The target is 2-amino-4-hydroxy-6-hydroxymethyldihydropteridine pyrophosphokinase from unclassified Candidatus Omnitrophota.

Target sequence: MPVCYLGIGSNLGKREKNIKEAIKRINALEETKVIAASGLIETEPIGGPAGQPLFLNGALKIKTKLNAAELLKRLKKIEQELGRVKAARFAARVIDLDILFYGNKIIKRKNLKVPHPRVFMREFVLRPLSELL

Starting nanobody (VHH), numbered sequentially along the chain: QVQLQESGGGLVQAGGSLRLSCAASGSISDILMMGWYRQAPGKQRELVAVILAERTHYADSVKGRFTISRDNAKNTVYLQMDSLRPEDTAVYYCNALLRSRLNVHYWGQGTQVTVSS

In silico complex, binder last:
Amino acid sequence: MPVCYLGIGSNLGKREKNIKEAIKRINALEETKVIAASGLIETEPIGGPAGQPLFLNGALKIKTKLNAAELLKRLKKIEQELGRVKAARFAARVIDLDILFYGNKIIKRKNLKVPHPRVFMREFVLRPLSELL
Amino acid sequence: QVQLQESGGGLVQAGGSLRLSCAASGSISDILMMGWYRQAPGKQRELVAVILAERTHYADSVKGRFTISRDNAKNTVYLQMDSLRPEDTAVYYCNALLRSRLNVHYWGQGTQVTVSS
Repeated sequence: MPVCYLGIGSNLGKREKNIKEAIKRINALEETKVIAASGLIETEPIGGPAGQPLFLNGALKIKTKLNAAELLKRLKKIEQELGRVKAARFAARVIDLDILFYGNKIIKRKNLKVPHPRVFMREFVLRPLSELL
Repeated sequence: QVQLQESGGGLVQAGGSLRLSCAASGSISDILMMGWYRQAPGKQRELVAVILAERTHYADSVKGRFTISRDNAKNTVYLQMDSLRPEDTAVYYCNALLRSRLNVHYWGQGTQVTVSS
């Protein structure tokens, strides 16, 4: 089972509750277990409409037998079920889930890039992720 | 506090190869990520490659030609540069980010790479 790392964030509603609920749903995915979660940090949104609320950002360490494409599909479904609204890019979100690393694989597809392209340059990703590495 | 010492630069003909080394000392257990940047005359310093644990990332201009690697026992990061082109001419800088200060880059003094046509 490859070890994978996910980014998790929320800037709408009860942010910590949203994150906890997302973690529960990820842990409930078949052949998947959340092994660790980082602390949360509060950050300003990057891009998108002005006046957005602050994010809580964290990272998750998981094990899964789902391949990367299937994992992404399941994560996007969790975002939809928790109330992600289709809006302008980078708009406020109940939950935001990204695959940062999928084992040590390099994947470059139209909808799926692993390692996530921005993981190496963003402190709000690196800080929580560093707790789990 | 980390100190970074680069070596391995020099003059090489186009199509040739060089291997740069960067030895880290000081608070090495606090290092999260190391990498290489470069700066050509009159240009801004740009990312070349980074390594975080065993994971790597490359600028598009060097993918397939350059390889970053790390020897954890020696606290040394390498940049193997193959198929060098004149546009790779620059001062190459080693870089580190520390877990305790992710907003501060630590830099070496730089090593010159010159690729002649």

All structures and binding outcomes described here are computed predictions, and none has been checked by experiment.

The first mutant combines L32T in CDR1 with L102D in CDR3. Binder Leu32 rests on target Ser130, and binder Leu102 lies against helical target residues Glu123, Leu126 and Arg127. For binding, the pair is predicted to be very harmful. No reliable complex is obtained. Both mutations remove nonpolar surface, and the aspartate may also be repelled by target Glu123, but their effects cannot be separated.

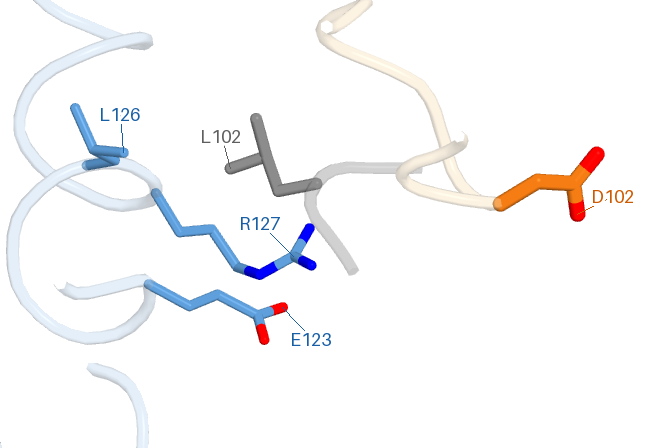
L102D overlaid on the parent pose, with the old side chain gray, the new one orange and target Glu123, Leu126 and Arg127 blue. Here and below, any dashes link polar atoms that lie close in one sampled model; a bond that most other predictions lack is treated as absent in the text.

L32I and R55W are also made in the starting design, where Leu32 touches target Ser130, while Arg55 in CDR2 lies on target Phe101 and hydrogen-bonds to the Gly103 backbone. The mutant is predicted to bind better and becomes the parent sequence. Ile32 still meets target Ser130. Trp55 keeps both arginine contacts and adds target Tyr5, Phe120 and Leu133. The broad indole ring plausibly suits this largely aromatic patch, although L32I may share the credit.

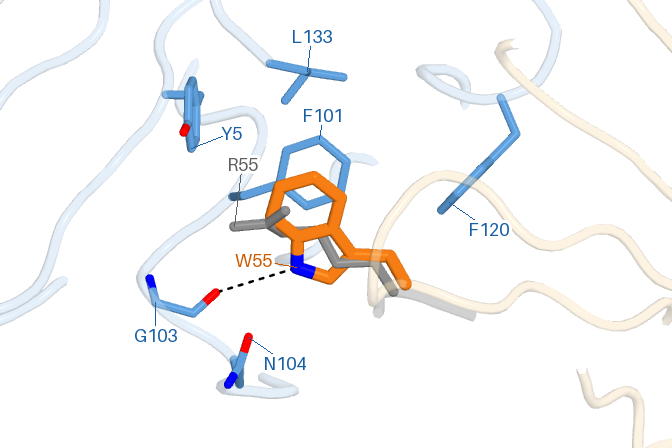
R55W among target Tyr5, Phe101, Gly103, Phe120 and Leu133.

L52Y replaces a CDR2 leucine that sits against target Phe120, and S100D replaces a CDR3 serine with no lasting target contact. As a result, predicted affinity falls sharply. The mutant cannot be placed with confidence. Tyrosine may be too bulky beside target Phe120, or the added negative charge may disturb CDR3.

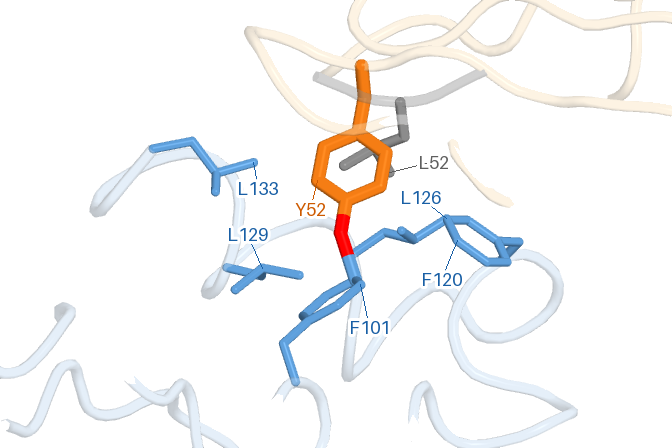
L52Y near target Phe101, Phe120, Leu126 and Leu133.

R99W and L102F both alter CDR3. Arg99 touches target Ser130 and hydrogen-bonds to its backbone, while Leu102 covers target Glu123, Leu126 and Arg127. This mutant is expected to bind far less avidly than the parent sequence. Its bound position is uncertain, perhaps because the rings fit poorly against this helical surface.

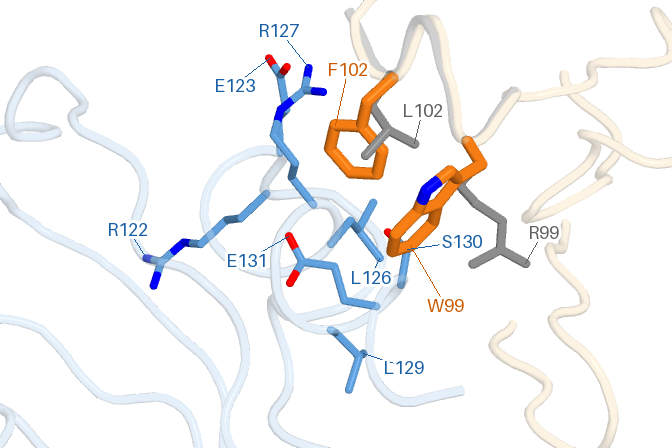
R99W and L102F overlaid on the parent pose, with target Glu123, Leu126, Arg127 and Ser130.

T56S changes a CDR2 threonine that grazes target Phe120, and R99Y replaces the arginine bonded to the backbone of target Ser130. The combination is strongly detrimental to modelled binding. No dependable arrangement emerges. An aromatic residue at binder position 99 is again a suspect, but has not been tested alone.

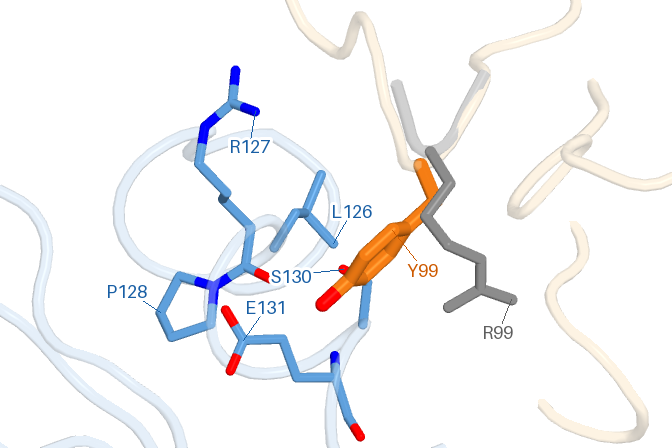
R99Y overlaid on the parent pose, near target Arg127, Ser130 and Glu131.

L52W is paired with S100D, changing the leucine on target Phe120 and the serine that lacks a steady partner. Relative to the parent sequence, predicted binding is far worse. The contacts cannot be assigned reliably. Crowding at binder position 52 would explain both this result and that of L52Y, but so would the S100D mutation they share.

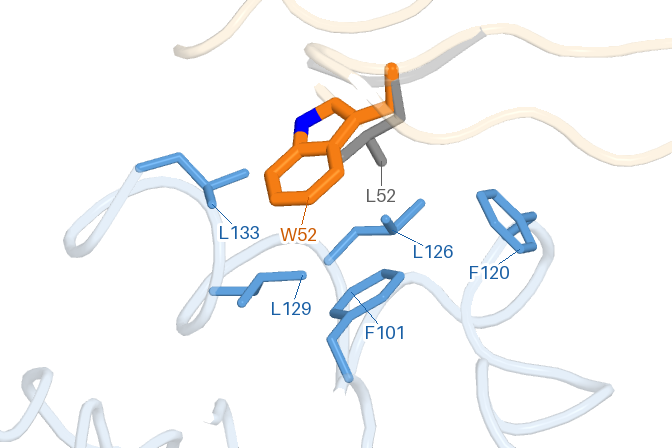
L52W overlaid on the parent pose, among target Phe101, Phe120, Leu126 and Leu133.

M33F and L102F put phenylalanine in place of the CDR1 methionine touching target Phe120 and the leucine touching target Glu123, Leu126 and Arg127. Computed affinity drops steeply as a result. No convincing complex forms, possibly because a rigid ring cannot follow the surface as the aliphatic side chain does at one or both sites.

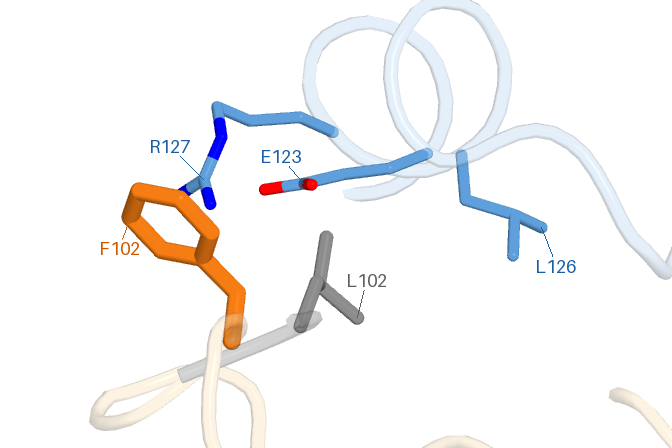
L102F overlaid on the parent pose, against target Glu123, Leu126 and Arg127.

A53R lengthens a CDR2 residue with no consistent target contact, and N103S shortens a CDR3 residue that only brushes target Glu123. The mutant is predicted to bind more avidly than the parent sequence, and both mutations are carried forward. Arg53 hydrogen-bonds to target Tyr5 and lies against Leu133, whereas binder Ser103 remains marginal. The reach of arginine, a long hydrocarbon stem ending in hydrogen-bond donors, is the likelier explanation, though it is not isolated.

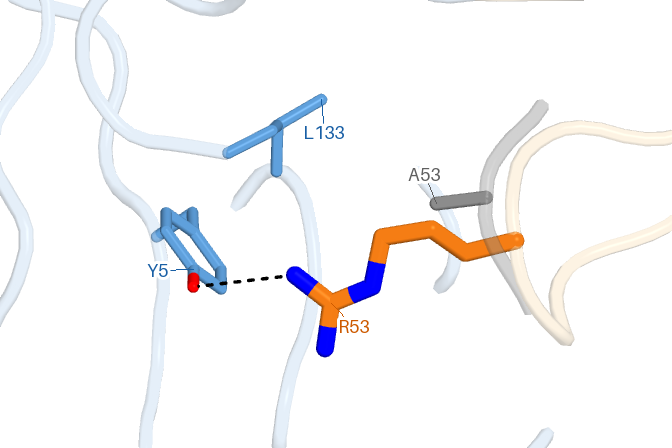
A53R beside target Tyr5 and Leu133.

E54R reverses the charge of a CDR2 residue resting on target Asn104, and L102P replaces the leucine on target Glu123, Leu126 and Arg127. For predicted binding, the pair is highly damaging. Arg54 still meets target Asn104, but Pro102 retains only target Arg127. Binder Ser103 settles onto target Glu123, and binder Ile32 loses a contact with target Leu133. Proline covers less of the helix and may reshape CDR3, while a cost from the charge reversal remains possible.

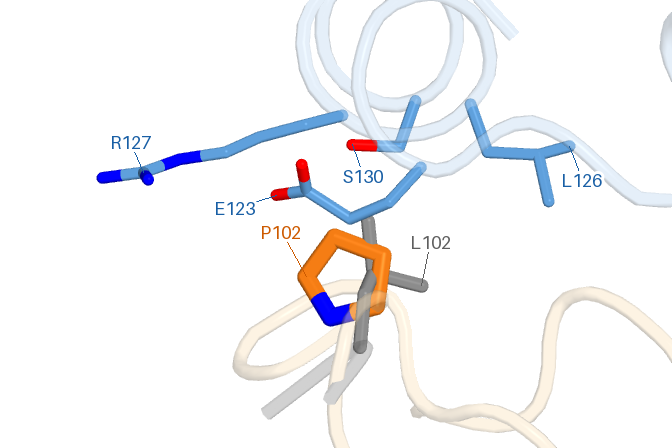
L102P with target Glu123, Leu126, Arg127 and Ser130.

M33F and R53G alter the methionine on target Phe120 and the arginine that reaches target Tyr5 and Leu133. The prediction is much poorer than for the parent sequence. No trustworthy binding geometry is found. Glycine cannot supply the arginine's side-chain contacts and may loosen CDR2, and the ring at binder position 33 may add to the loss.

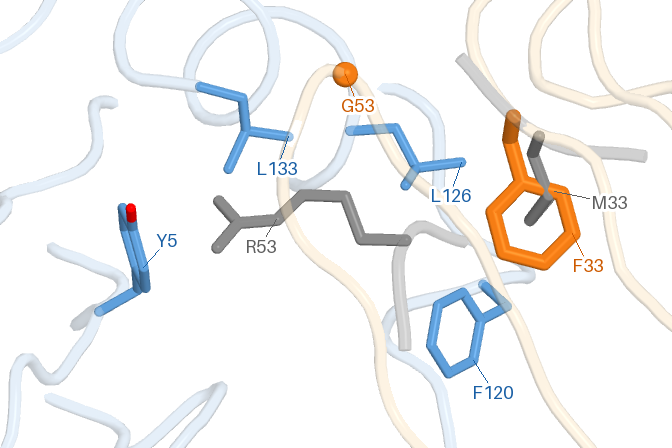
M33F and R53G with target Tyr5, Phe120, Leu126 and Leu133.

V50M enlarges a CDR2 valine that touches target Phe120. W55R removes the indole that now spans target Tyr5, Phe101, Pro115, Phe120 and Leu133, at a position also bonded to the Gly103 backbone. With these mutations, expected affinity decreases greatly. The binder has no well-defined placement. This agrees with the earlier gain on introducing Trp55, although methionine might also crowd target Phe120.

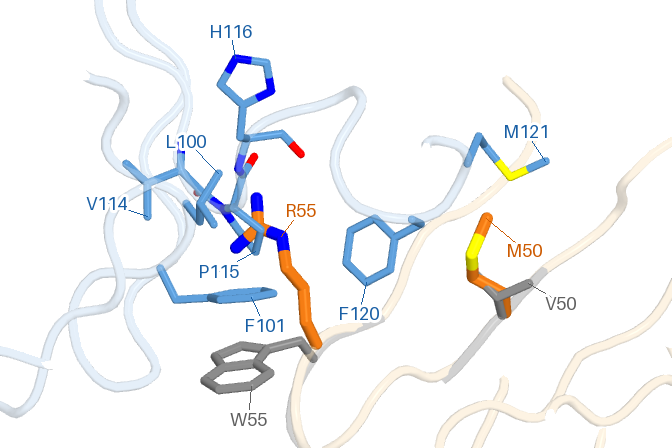
W55R and V50M overlaid on the parent pose, near target Phe101, Pro115, Phe120 and Met121.

L97K and L102I lie in CDR3, where Leu97 skims target Leu126 and Leu102 engages target Glu123, Leu126 and Arg127. The mutant is predicted to bind about as well as the parent sequence, which is retained. Lys97 makes only glancing contact with target Glu123, and Ile102 keeps target Leu126 and Arg127. A branched aliphatic residue of the same size apparently preserves enough of the helix contact.

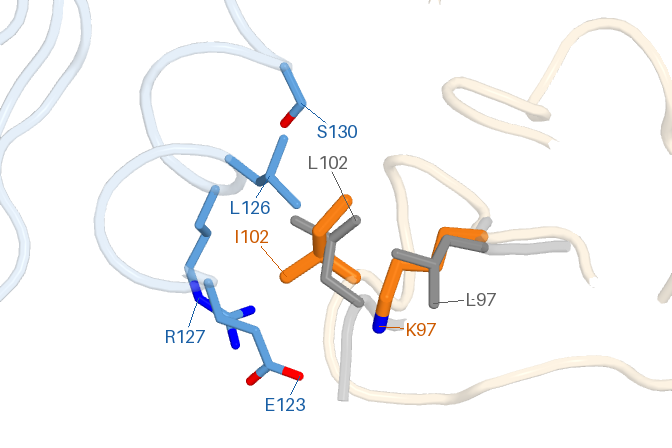
L102I and L97K beside target Glu123, Leu126, Arg127 and Ser130.

W55E and H57V change the tryptophan on the target's aromatic patch and a CDR2 histidine lying against target Phe120. Together they are predicted to harm binding severely. The complex is too uncertain to yield contacts. A carboxylate is probably a poor substitute for an indole on this nonpolar surface, and valine may not reach as far as histidine.

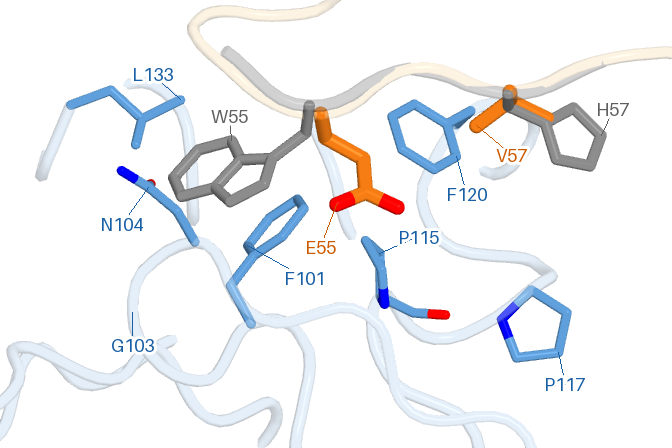
W55E and H57V overlaid on the parent pose, with target Phe101, Gly103, Pro115 and Phe120.

V50I adds a carbon to the valine packed against target Phe120, and T56S removes one from the threonine at that residue's edge. Compared with the parent sequence, modelled binding is worse. Both positions keep their previous contacts, which therefore do not explain the decline.

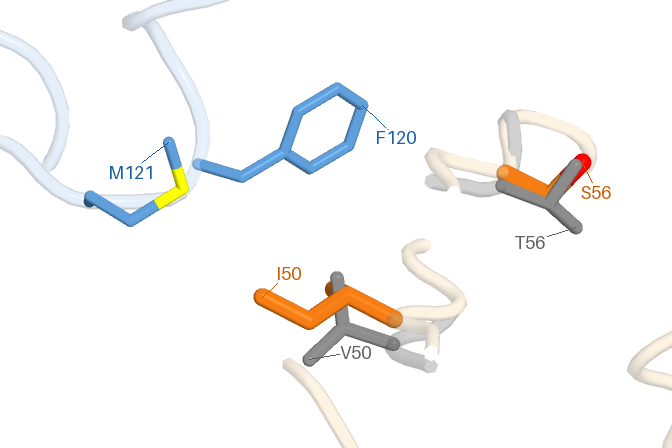
V50I and T56S near target Phe120 and Met121.

I32V shortens the residue touching target Ser130 and Leu133, and L52F replaces the leucine on target Phe120. Predicted affinity consequently falls by a wide margin. No reliable pose is found. Each aromatic residue tried at binder position 52 has now accompanied a large loss, here without S100D. This suggests limited room, although I32V could contribute.

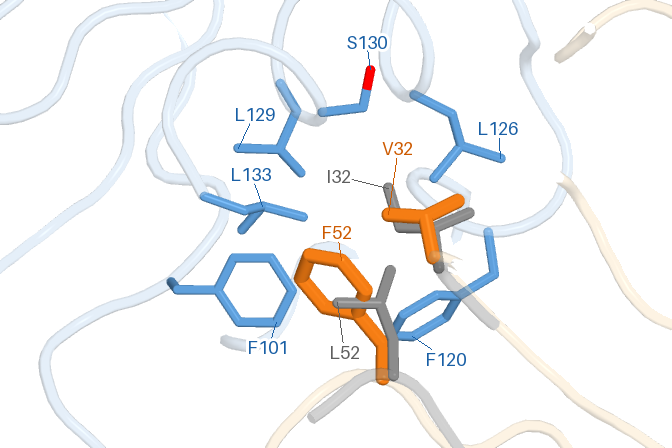
L52F and I32V among target Phe120, Leu126, Ser130 and Leu133.

L52I changes the branching of the leucine on target Phe120, and W55F shrinks the ring spanning target Tyr5, Phe101, Pro115, Phe120 and Leu133. The mutant is expected to bind much less avidly than the parent sequence. Ile52 still touches target Phe120. Phe55 contacts target Phe101, Gly103 and Pro115, but loses Tyr5, Phe120, Leu133 and the backbone hydrogen bond. Aromatic character alone seems insufficient, as phenylalanine lacks the indole's breadth and NH donor, though L52I may also carry a cost.

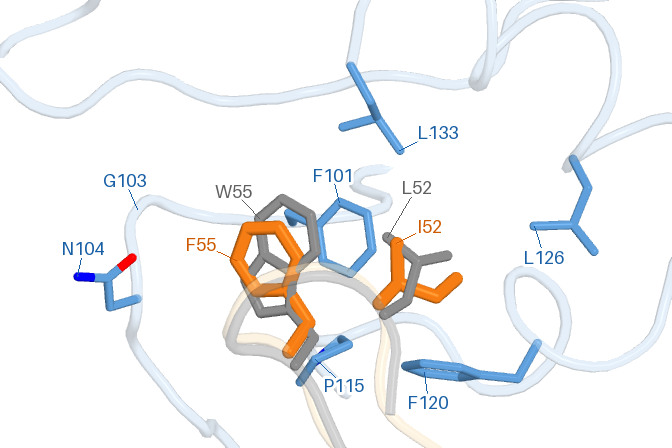
W55F and L52I with target Phe101, Gly103, Pro115, Phe120 and Leu133.

I32L and M33R change neighbouring CDR1 residues, the first touching target Ser130 and Leu133 and the second target Phe120. For binding, the pair is predicted to be beneficial, and this mutant becomes the parent sequence. Leu32 lies on target Leu126 and Ser130, and Arg33 hydrogen-bonds to the backbone of target Phe120. A flexible donor able to reach the main chain plausibly helps, although the restored leucine may also matter.

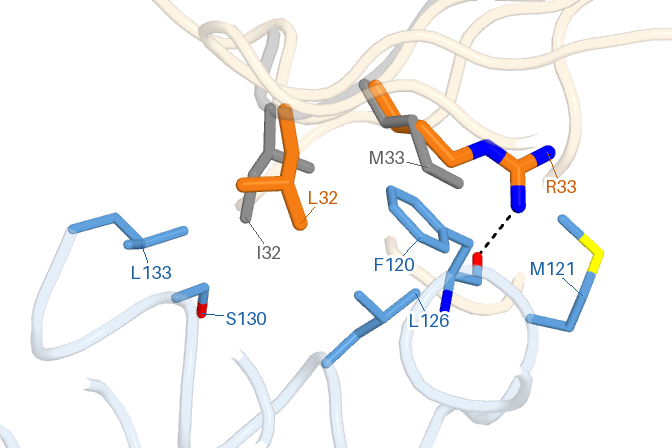
I32L and M33R beside target Phe120, Leu126, Ser130 and Leu133.

E54T replaces the glutamate on target Asn104, and R99D replaces an arginine that now only grazes target Arg127, Ser130 and Leu133. Against the parent sequence, computed binding is worse. Thr54 hydrogen-bonds to target Asn104 and Asp99 to target Ser130, so the contacts do not account for the loss. The new bonds may fail to repay the cost of removing water from polar groups.

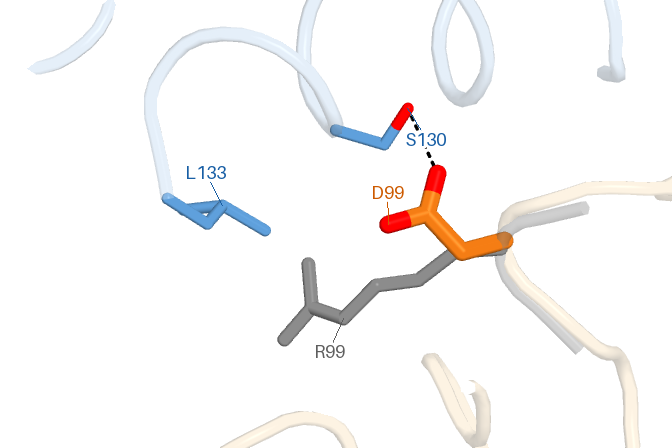
R99D near target Ser130 and Leu133.

The best design overall carries M33R, A53R, R55W and N103S, with position 32 returned to leucine. It is predicted to bind far better than the starting nanobody, and its interface is modelled with confidence.

Final sequence: QVQLQESGGGLVQAGGSLRLSCAASGSISDILRMGWYRQAPGKQRELVAVILREWTHYADSVKGRFTISRDNAKNTVYLQMDSLRPEDTAVYYCNALLRSRLSVHYWGQGTQVTVSS

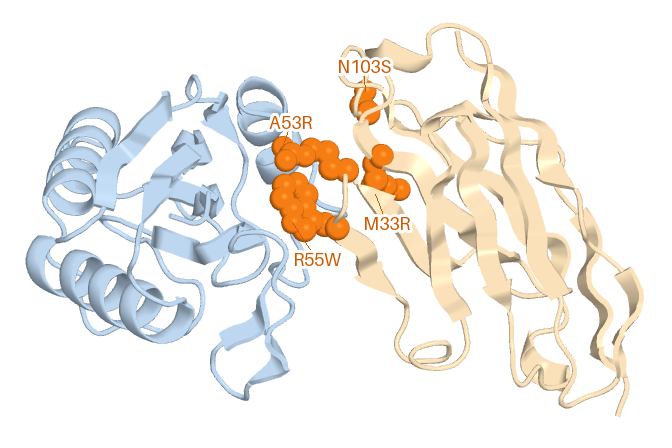
The final complex, with the target pale blue, the binder pale orange and side chains that differ from the start as orange spheres.

The predictions favor a binder that surrounds target Phe120 and covers the adjoining nonpolar surface. CDR2 supplies most of this interface. Tryptophan is preferred at position 55, where it spans target Tyr5, Phe101, Pro115, Phe120 and Leu133 and bonds to the Gly103 backbone. Binder Val50, Leu52 and His57 close around target Phe120, with framework Leu47 on target Met121. Long hydrogen-bond donors suit binder positions 33 and 53, reaching the target's Phe120 backbone and Tyr5, respectively. The helical surface from target Glu123 to Ser130 accepts leucine or isoleucine at binder positions 32 and 102.

The predictions disfavor aromatic residues at binder positions 33, 52, 99 and 102, aspartate or proline at 102, larger residues at 50, and replacement of Trp55. Because every mutant carries two mutations, these preferences are inferences from pairs. Even conservative changes around target Phe120 can weaken predicted binding, and added hydrogen bonds at the rim do not necessarily strengthen it.